Biochemist: The target is a tRNA methyltransferase from Bacillaceae, possibly a single domain: MKLFETIINMKLNRITTSELLSFSRQQGITLSNTEADHIVALLKGKSVNIFEQTERAKLLVQIEKIIGSERAKHIEQLFYSLTGN

The starting antibody Fv, numbered sequentially along each chain, is: VH: DVQLQESGPSLVKPSQTLSLTCSVTGDSISRGHWSWIRKFPGNRLEYMGYVVSSGYTVYNPSLKSRISITRDTSKNQYYLDLNSVTTEDTATYYCANIRRDYWGQGTLVTVSA VL: DIVLTQSPATLSVTPGNSVSLSCRASQSFLAVFHWYQQKSHESPRLLIKAASYRASGIPSRFSGSGSGTDFTLSINSVETEDFGMYFCQQLSVGPYTFGGGTKLEIK

Structure prediction before any mutation:
């Protein structure tokens, strides 16, 4: 489990806007380029541990401010998929 | 000593629902990803889907109209329902937790008239 | 969904020789890649996790490499117990998927 978490956190830490846009389309979440840029800014280089509940919750609040509660709820469900909660 | 054990019918008729149970001992299903996988006679593996502790499910799109994976944490069991089966659903079915490398022994389900 | 394409479909080898099995992914974002062996009448056996880490109890003749979308399982000096099916698998936020498999058989 720790190896999986380390790899996922590393991928998020190196995320690019084009990667986020491509991924969100695959998950059925439509993001504008501006919205994606803002979300990338919350992740890239920030060493966020999405498997830690407090860090995850703080991130989700910030994402909700960018994309609204409906799309943020979809993101939260993807986090459940990654974390197994 | 984590064990996963599949149980259910070995023979199902076309158009019926295939229903299997995975009984888990030695670990709680209240955390993690609890999967169903099947192996076809030609040795091709197909990942069918998983359920997590919150009840959130992820299904293989090829199955999403027919598949349901559910859980009962009080019994420490999770379940597969596959509706409207055909002979092409004949396979060995495994319950598994892939991230923890837990696998059941597998159960062969034959679909025939 | 992430599609995994394995090649070759069948690989014939004389014991003692070395082989490489290929797996190509349609994308790799937020995905982790594993290699499994499956012998007749057995559950799949995890060989390599996260592209390059041998699972517990796996002989050192098995190694994994690759990054991005191209992955390789190498078996140095194939032994008779190594014949069987080999699958790559990805784990992601979406449904996990398996490659189509490579059958390793005696030449």
């Amino acid at each position: 489990m720790k190896l999986f978490e380390t790899i996922i956190n590393m991928k998020l830490n190196r995320i690019t806007t084009s990667e986020l846009l491509s991924f969100s389309r695959q998950q059925g979440i439509t993001l504008s380029n501006t919205e994606a840029d803002h979300i990338v800014a919350l992740l890239k280089g920030k060493s966020v541990n999405i498997f830690e509940q407090t860090e995850r919750a703080k991130l989700l609040v910030q994402i909700e401010k960018i994309i609204g509660s409906e799309r943020a709820k979809h993101i939260e469900q993807l986090f459940y998929s990654l974390t197994g909660n | 000593d984590v064990q996963l054990q599949e149980s259910g019918p070995s023979l199902v008729k076309p158009s019926q629902t295939l229903s299997l149970t995975c009984s888990v001992t030695g670990d709680s299903i209240s955390r993690g990803h609890w999967s169903w996988i099947r192996k076809f006679p030609g040795n091709r593996l197909e990942y069918m889907g998983y359920v997590v502790s919150s009840g959130y499910t992820v299904y293989n799109p090829s199955l999403k109209s027919r598949i349901s994976i559910t859980r009962d944490t009080s019994k420490n069991q999770y379940y597969l329902d596959l509706n409207s089966v055909t002979t092409e659903d004949t396979a060995t079915y495994y319950c598994a937790n892939i991230r923890r490398d837990y696998w059941g022994q597998g159960t062969l389900v034959t679909v025939s008239a | 969904d992430i599609v995994l394409t394995q090649s070759p479909a069948t690989l014939s080898v004389t014991p003692g020789n070395s082989v490489s099995l290929s797996c190509r992914a349609s994308q790799s974002f937020l995905a982790v890649f594993h290699w499994y062996q499956q012998k007749s009448h057995e559950s799949p056996r995890l060989l390599i996790k996260a592209a390059s880490y041998r699972a517990s109890g796996i002989p050192s003749r098995f190694s994994g490499s690759g990054s991005g979308t191209d992955f390789t399982l190498s078996i140095n000096s194939v032994e008779t117990e190594d014949f069987g099916m080999y699958f790559c698998q990805q784990l992601s936020v979406g449904p996990y998927t398996f490659g189509g498999g490579t059958k390793l058989e005696i030449k």

Structural biologist: Every structure and binding outcome here is a computed prediction, not a measurement.

Biochemist: In what direction, if any, does heavy-chain Gly32→Asp move binding?

Structural biologist: Sharply downward, in the prediction. This CDR-H1 glycine makes a backbone-to-backbone hydrogen bond with target Gly84. The variant has no reliably modelled pose, so its contacts are unknown, but a charged side chain may obstruct that close approach.

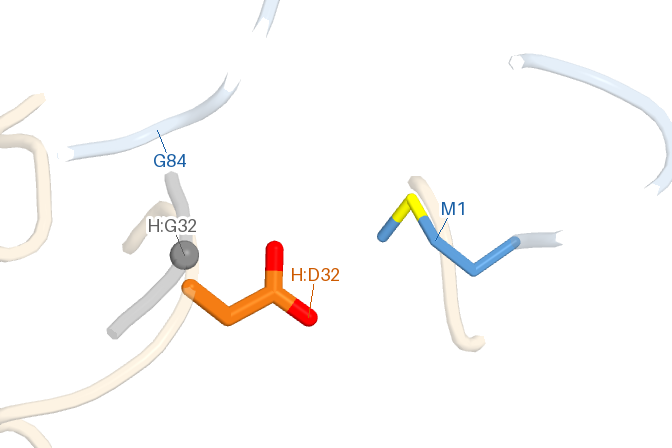
Heavy-chain Gly32→Asp is overlaid on the incumbent's pose, with the old residue gray, the new one orange, and target Met1 and Gly84 blue. The close-ups each come from a single predicted structure, whose polar contacts are dashed; the discussion ignores those that don't recur across predictions.

Biochemist: Does heavy-chain Arg31→Ser reduce the hold on the target?

Structural biologist: Yes, the predicted hold is greatly reduced. The arginine only grazes target Gly84, yet the serine variant cannot be placed with confidence. So faint a contact does not explain the loss.

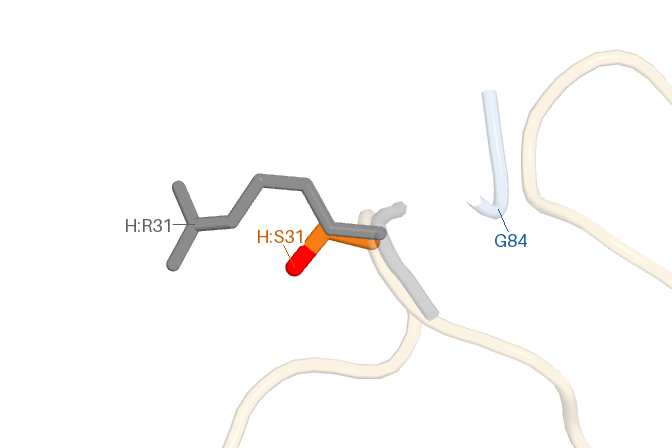
Heavy-chain Arg31→Ser is overlaid beside target Gly84.

Biochemist: Might heavy-chain Ser30→Thr, His33→Tyr and Val52→Ile together bind more poorly?

Structural biologist: Yes, much poorer binding is expected. Heavy-chain His33 hydrogen-bonds to the backbone of target Ser81 and, like heavy-chain Val52, rests against target Gly84. Heavy-chain Ser30 has no consistent contact. The new arrangement is uncertain; larger residues may crowd this spot, but this step isolates none of them.

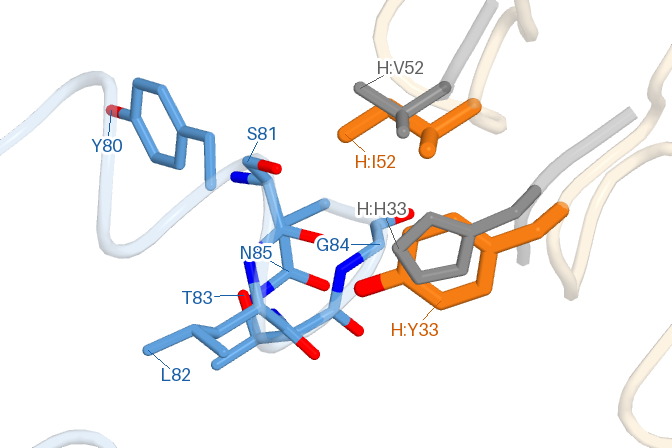
Heavy-chain His33→Tyr and Val52→Ile are overlaid along target Tyr80 through Asn85.

Biochemist: Is binding worse or better with heavy-chain His33→Arg and Val52→Ile plus light-chain Ala50→Pro?

Structural biologist: Far worse, as modelled, with no dependable pose. The same two heavy-chain contacts are altered, along with an alanine that sits against target Leu3. Arginine adds length and charge, and proline restricts the backbone, but the effects cannot be separated.

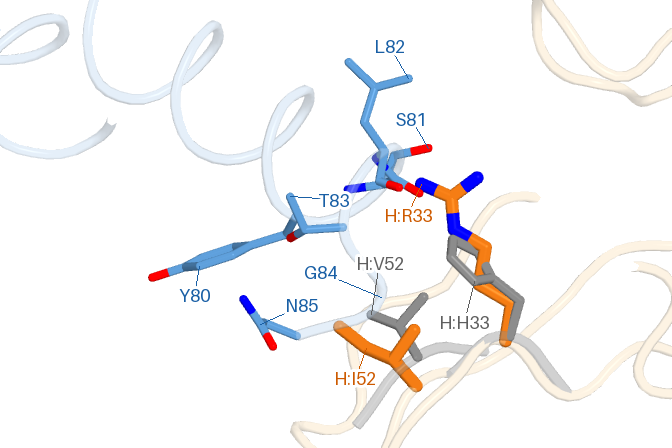
Heavy-chain His33→Arg and Val52→Ile are overlaid along target Tyr80 through Asn85.

Biochemist: Which way does binding move with heavy-chain Tyr56→Pro plus light-chain Phe29→Ala and Tyr53→Asn?

Structural biologist: Steeply downward, by prediction. Heavy-chain Tyr56 lies against target Gln77 and Ser81, light-chain Phe29 against target Ile15, Glu19 and Phe23, and light-chain Tyr53 against target Leu3. No convincing complex emerges, plausibly because three aromatic packing surfaces disappear together.

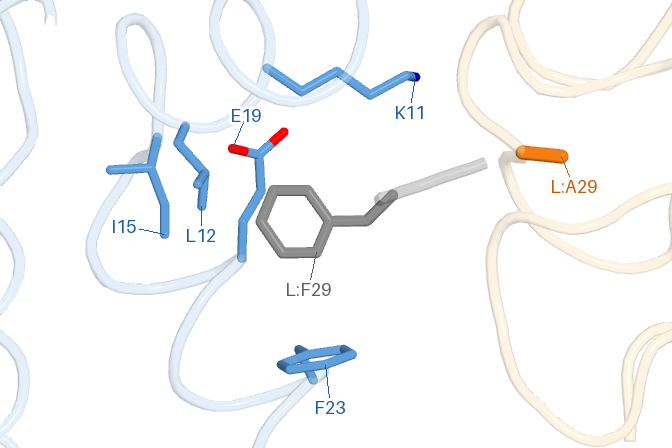
Light-chain Phe29→Ala is overlaid near target Ile15, Glu19 and Phe23.

Biochemist: Does heavy-chain Val52→Thr loosen the hold?

Structural biologist: Yes, the computed hold is much weaker, and the pose is uncertain. Threonine nearly matches valine in shape but replaces a methyl with a hydroxyl. That suggests the packing against target Gly84 needs a nonpolar surface.

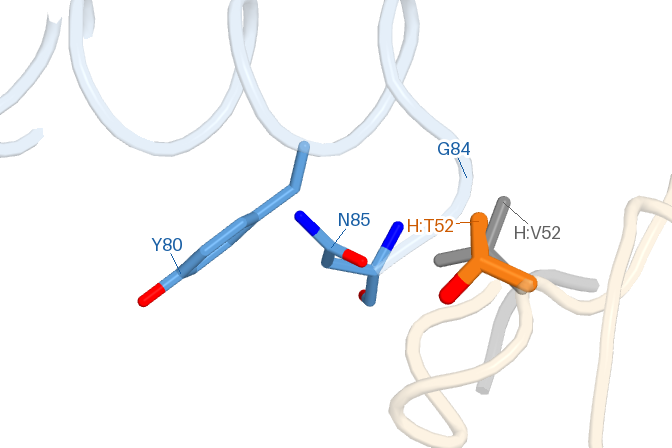
Heavy-chain Val52→Thr is overlaid near target Tyr80, Gly84 and Asn85.

Biochemist: Might the light-chain Ser92→Asp variant bind more poorly?

Structural biologist: Yes, far poorer binding is expected. This CDR-L3 serine just brushes target Ser81. The aspartate's contacts are unresolved, but partly burying a charge without a partner could be costly.

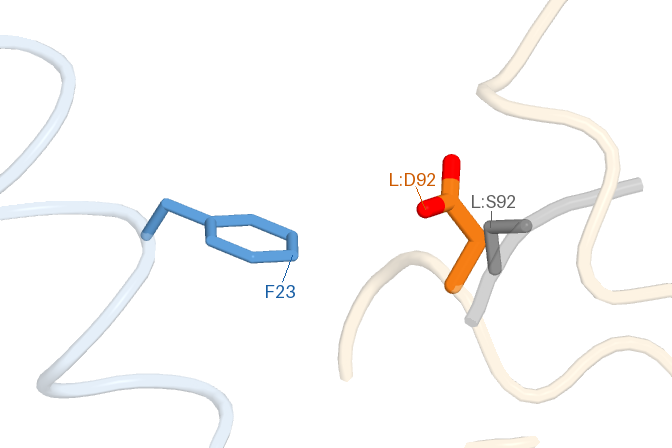
Light-chain Ser92→Asp appears with target Phe23.

Biochemist: Is binding worse or better with heavy-chain Arg99→Lys?

Structural biologist: Much worse, in the prediction. This CDR-H3 arginine leans on target Phe4 and hydrogen-bonds to the backbone of target Leu82. Lysine keeps the charge but yields no trustworthy pose, so arginine's reach and flat, hydrogen-bonding guanidinium probably matter.

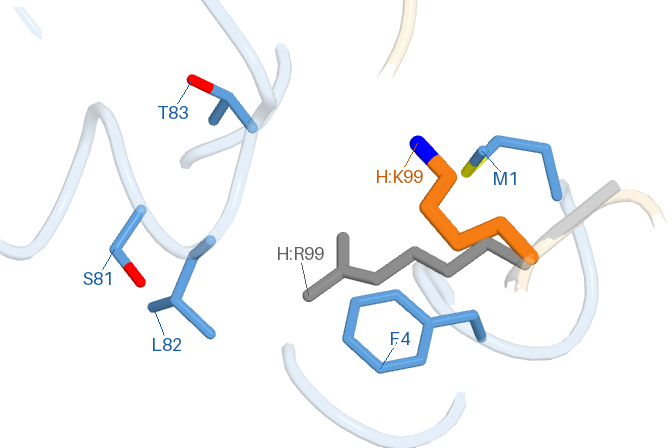
Heavy-chain Arg99→Lys is overlaid near target Phe4 and Leu82.

Biochemist: In what direction does heavy-chain Tyr50→Glu take binding?

Structural biologist: Far downward, as computed. The tyrosine hydrogen-bonds to target Ser81, while the variant has no clear placement. Glutamate is shorter and charged, and normally cannot donate a side-chain hydrogen bond, so it may be unable to stand in.

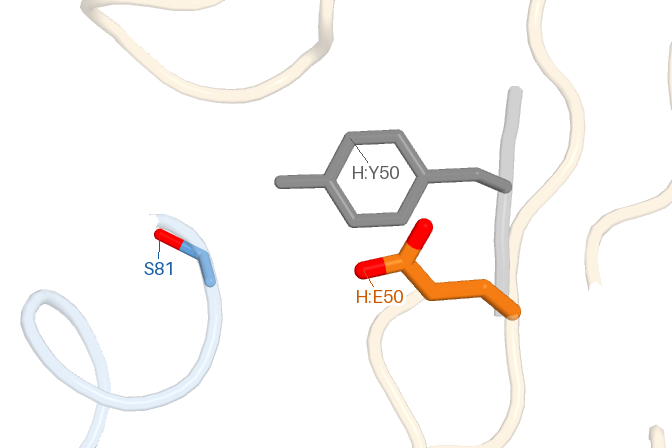
Heavy-chain Tyr50→Glu appears with target Ser81.

Biochemist: Does heavy-chain His33→Tyr alone reduce the hold?

Structural biologist: Yes, the predicted hold drops greatly, leaving no reliable pose. This substitution could thus account for the earlier triple that contains it, though that does not clear its companions. Tyrosine, like arginine, may be too long to reproduce histidine's bond to the backbone of target Ser81.

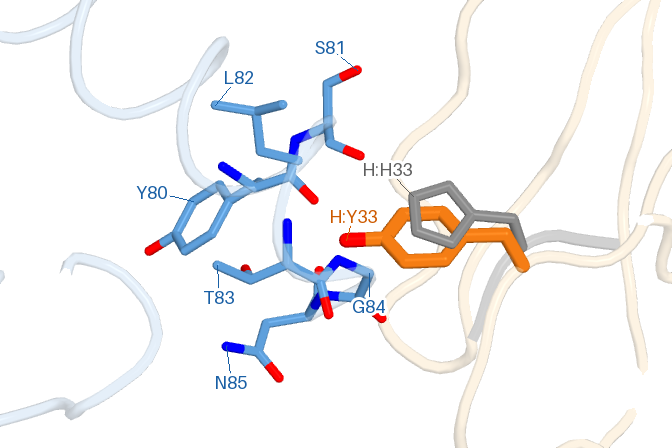
Heavy-chain His33→Tyr is overlaid along target Tyr80 through Asn85.

Biochemist: Might heavy-chain Ile98→Thr bind more poorly?

Structural biologist: No, it is predicted to bind better, and it replaces the starting design as the incumbent. Neither residue touches the target consistently. Elsewhere, the backbone of light-chain Ala31 gains a hydrogen bond to target Lys11, while heavy-chain Ser54 loses one to the backbone of target Asn85. An indirect effect through CDR-H3 is possible, but the contacts do not establish a cause.

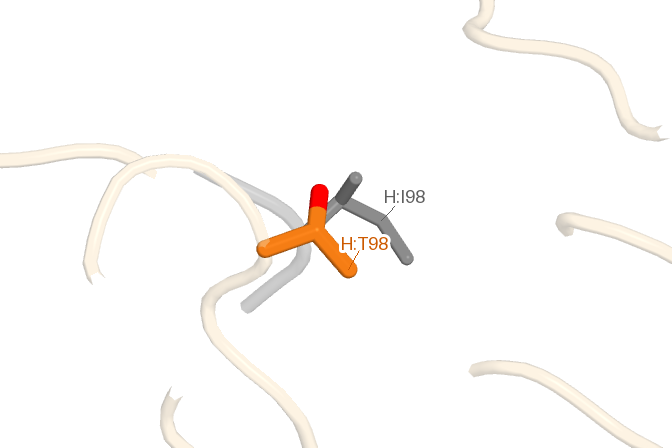
Heavy-chain Ile98→Thr appears with no target residue near enough to draw.

Biochemist: Is binding worse or better on adding heavy-chain Tyr50→His with light-chain Ser28→Tyr and Phe29→Arg?

Structural biologist: Far worse than the incumbent, by prediction, and the new contacts are unclear. Heavy-chain Tyr50 hydrogen-bonds to both side chain and backbone of target Ser81, and the backbone of light-chain Ser28 bonds to target Lys11. Histidine may fall short of the serine, and arginine may suit target Ile15 and Phe23 poorly despite nearby Glu19. No single substitution can be blamed.

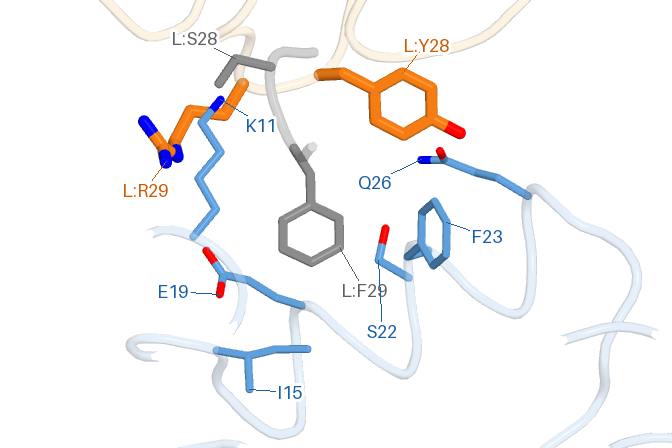
Light-chain Phe29→Arg and Ser28→Tyr are overlaid near target Lys11, Ile15, Glu19 and Phe23.

Biochemist: Which way does binding go with heavy-chain Tyr56→Asn plus light-chain Val32→Leu and Tyr53→Phe?

Structural biologist: Sharply downward, as modelled, without a credible pose. Light-chain Val32 fits against target Phe4 and Ile7, where leucine might be too bulky. Losing the heavy-chain ring against target Gln77 and Ser81, or the light-chain hydroxyl near target Leu3, could also contribute.

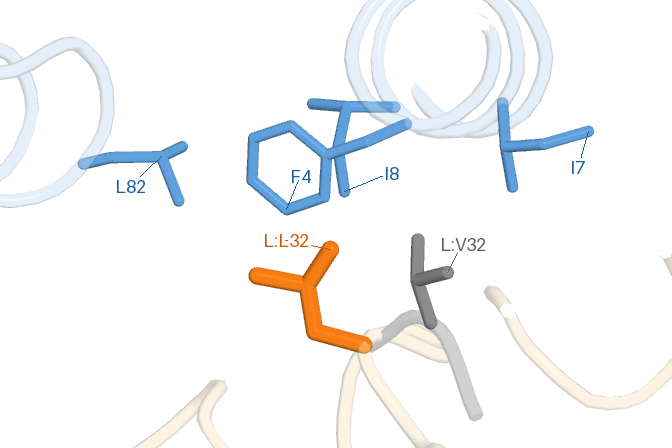
Light-chain Val32→Leu appears with target Phe4, Ile7, Ile8 and Leu82.

Biochemist: Does heavy-chain Ser53→Thr weaken the hold?

Structural biologist: Yes, the expected hold is far weaker. In the incumbent, this serine only skims target Gly84 and Asn85, and the variant's placement is uncertain. The extra methyl might disturb CDR-H2, but these contacts hardly explain the drop.

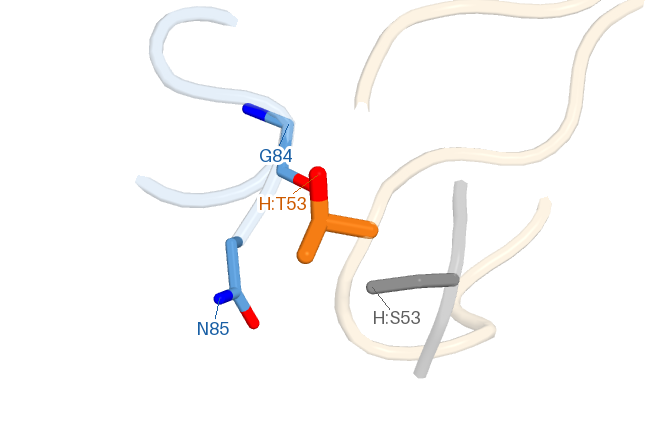
Heavy-chain Ser53→Thr is overlaid beside target Gly84 and Asn85.

Biochemist: Might heavy-chain Ser54→Asn with light-chain Phe33→Tyr and Ser92→Gly bind more poorly?

Structural biologist: No, better binding is predicted, and all three are kept. Heavy-chain Asn54 rests against target Tyr80, whereas the serine has no lasting contact. Light-chain position 33 has no steady contact either way, and position 92 still only grazes target Ser81 and Leu82.

Nearby, heavy-chain Ser53 gains packing against target Asn85, and light-chain Val93 against target Leu78. The backbone hydrogen bond to target Ser81 passes from light-chain Val93 to Gly94, while light-chain Ser28 and Ala31 lose theirs to target Lys11. The new glycine may let CDR-L3 settle differently, but the credit belongs to the trio.

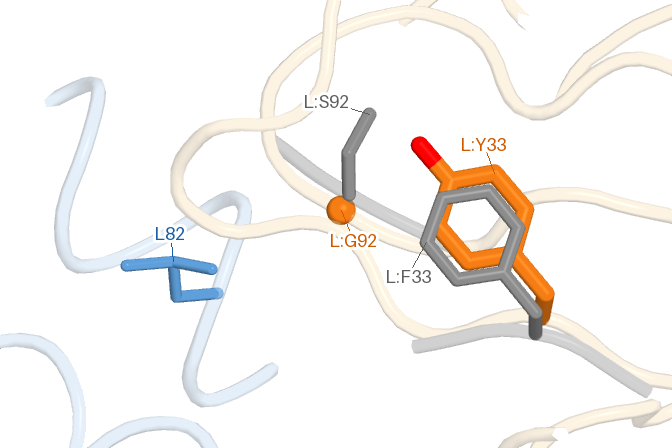
Light-chain Ser92→Gly and Phe33→Tyr appear with target Leu82.

Biochemist: Which design comes out best overall?

Structural biologist: The one carrying heavy-chain Ile98→Thr and Ser54→Asn with light-chain Phe33→Tyr and Ser92→Gly. It is predicted to bind far better than the start, with moderate confidence in its interface: VH: DVQLQESGPSLVKPSQTLSLTCSVTGDSISRGHWSWIRKFPGNRLEYMGYVVSNGYTVYNPSLKSRISITRDTSKNQYYLDLNSVTTEDTATYYCANTRRDYWGQGTLVTVSA VL: DIVLTQSPATLSVTPGNSVSLSCRASQSFLAVYHWYQQKSHESPRLLIKAASYRASGIPSRFSGSGSGTDFTLSINSVETEDFGMYFCQQLGVGPYTFGGGTKLEIK

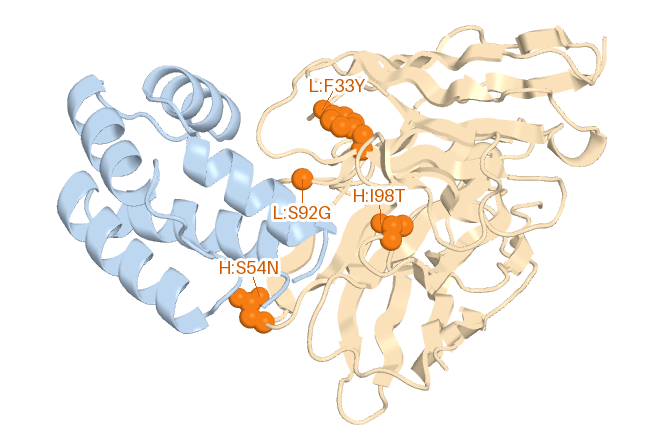
The whole complex shows the target pale blue and the binder pale orange, with side chains that differ from the start as orange spheres.

Biochemist: What does this target want from a binder?

Structural biologist: The predictions favor nonpolar light-chain packing on a largely helical surface: Phe29, Leu30 and Val93 around target Phe23, Val32 against target Phe4 and Ile7, and Ala50 and Tyr53 at target Leu3. That rests on contacts and combined substitutions, since none of these changes alone.

Along target Ser81 through Asn85, single substitutions point to precise heavy-chain preferences: glycine at 32, hydrogen-bonding histidine at 33 and tyrosine at 50, nonpolar valine at 52, small serine at 53, and arginine at 99 and, less explicably, 31. The predictions also favor heavy-chain Thr98 and, as a set, heavy-chain Asn54 with light-chain Tyr33 and Gly92, all replacing residues with little or no steady contact. They disfavor new acidic residues near this end of the target, removing several aromatic contacts at once, and even conservative swaps at the heavy-chain contacts.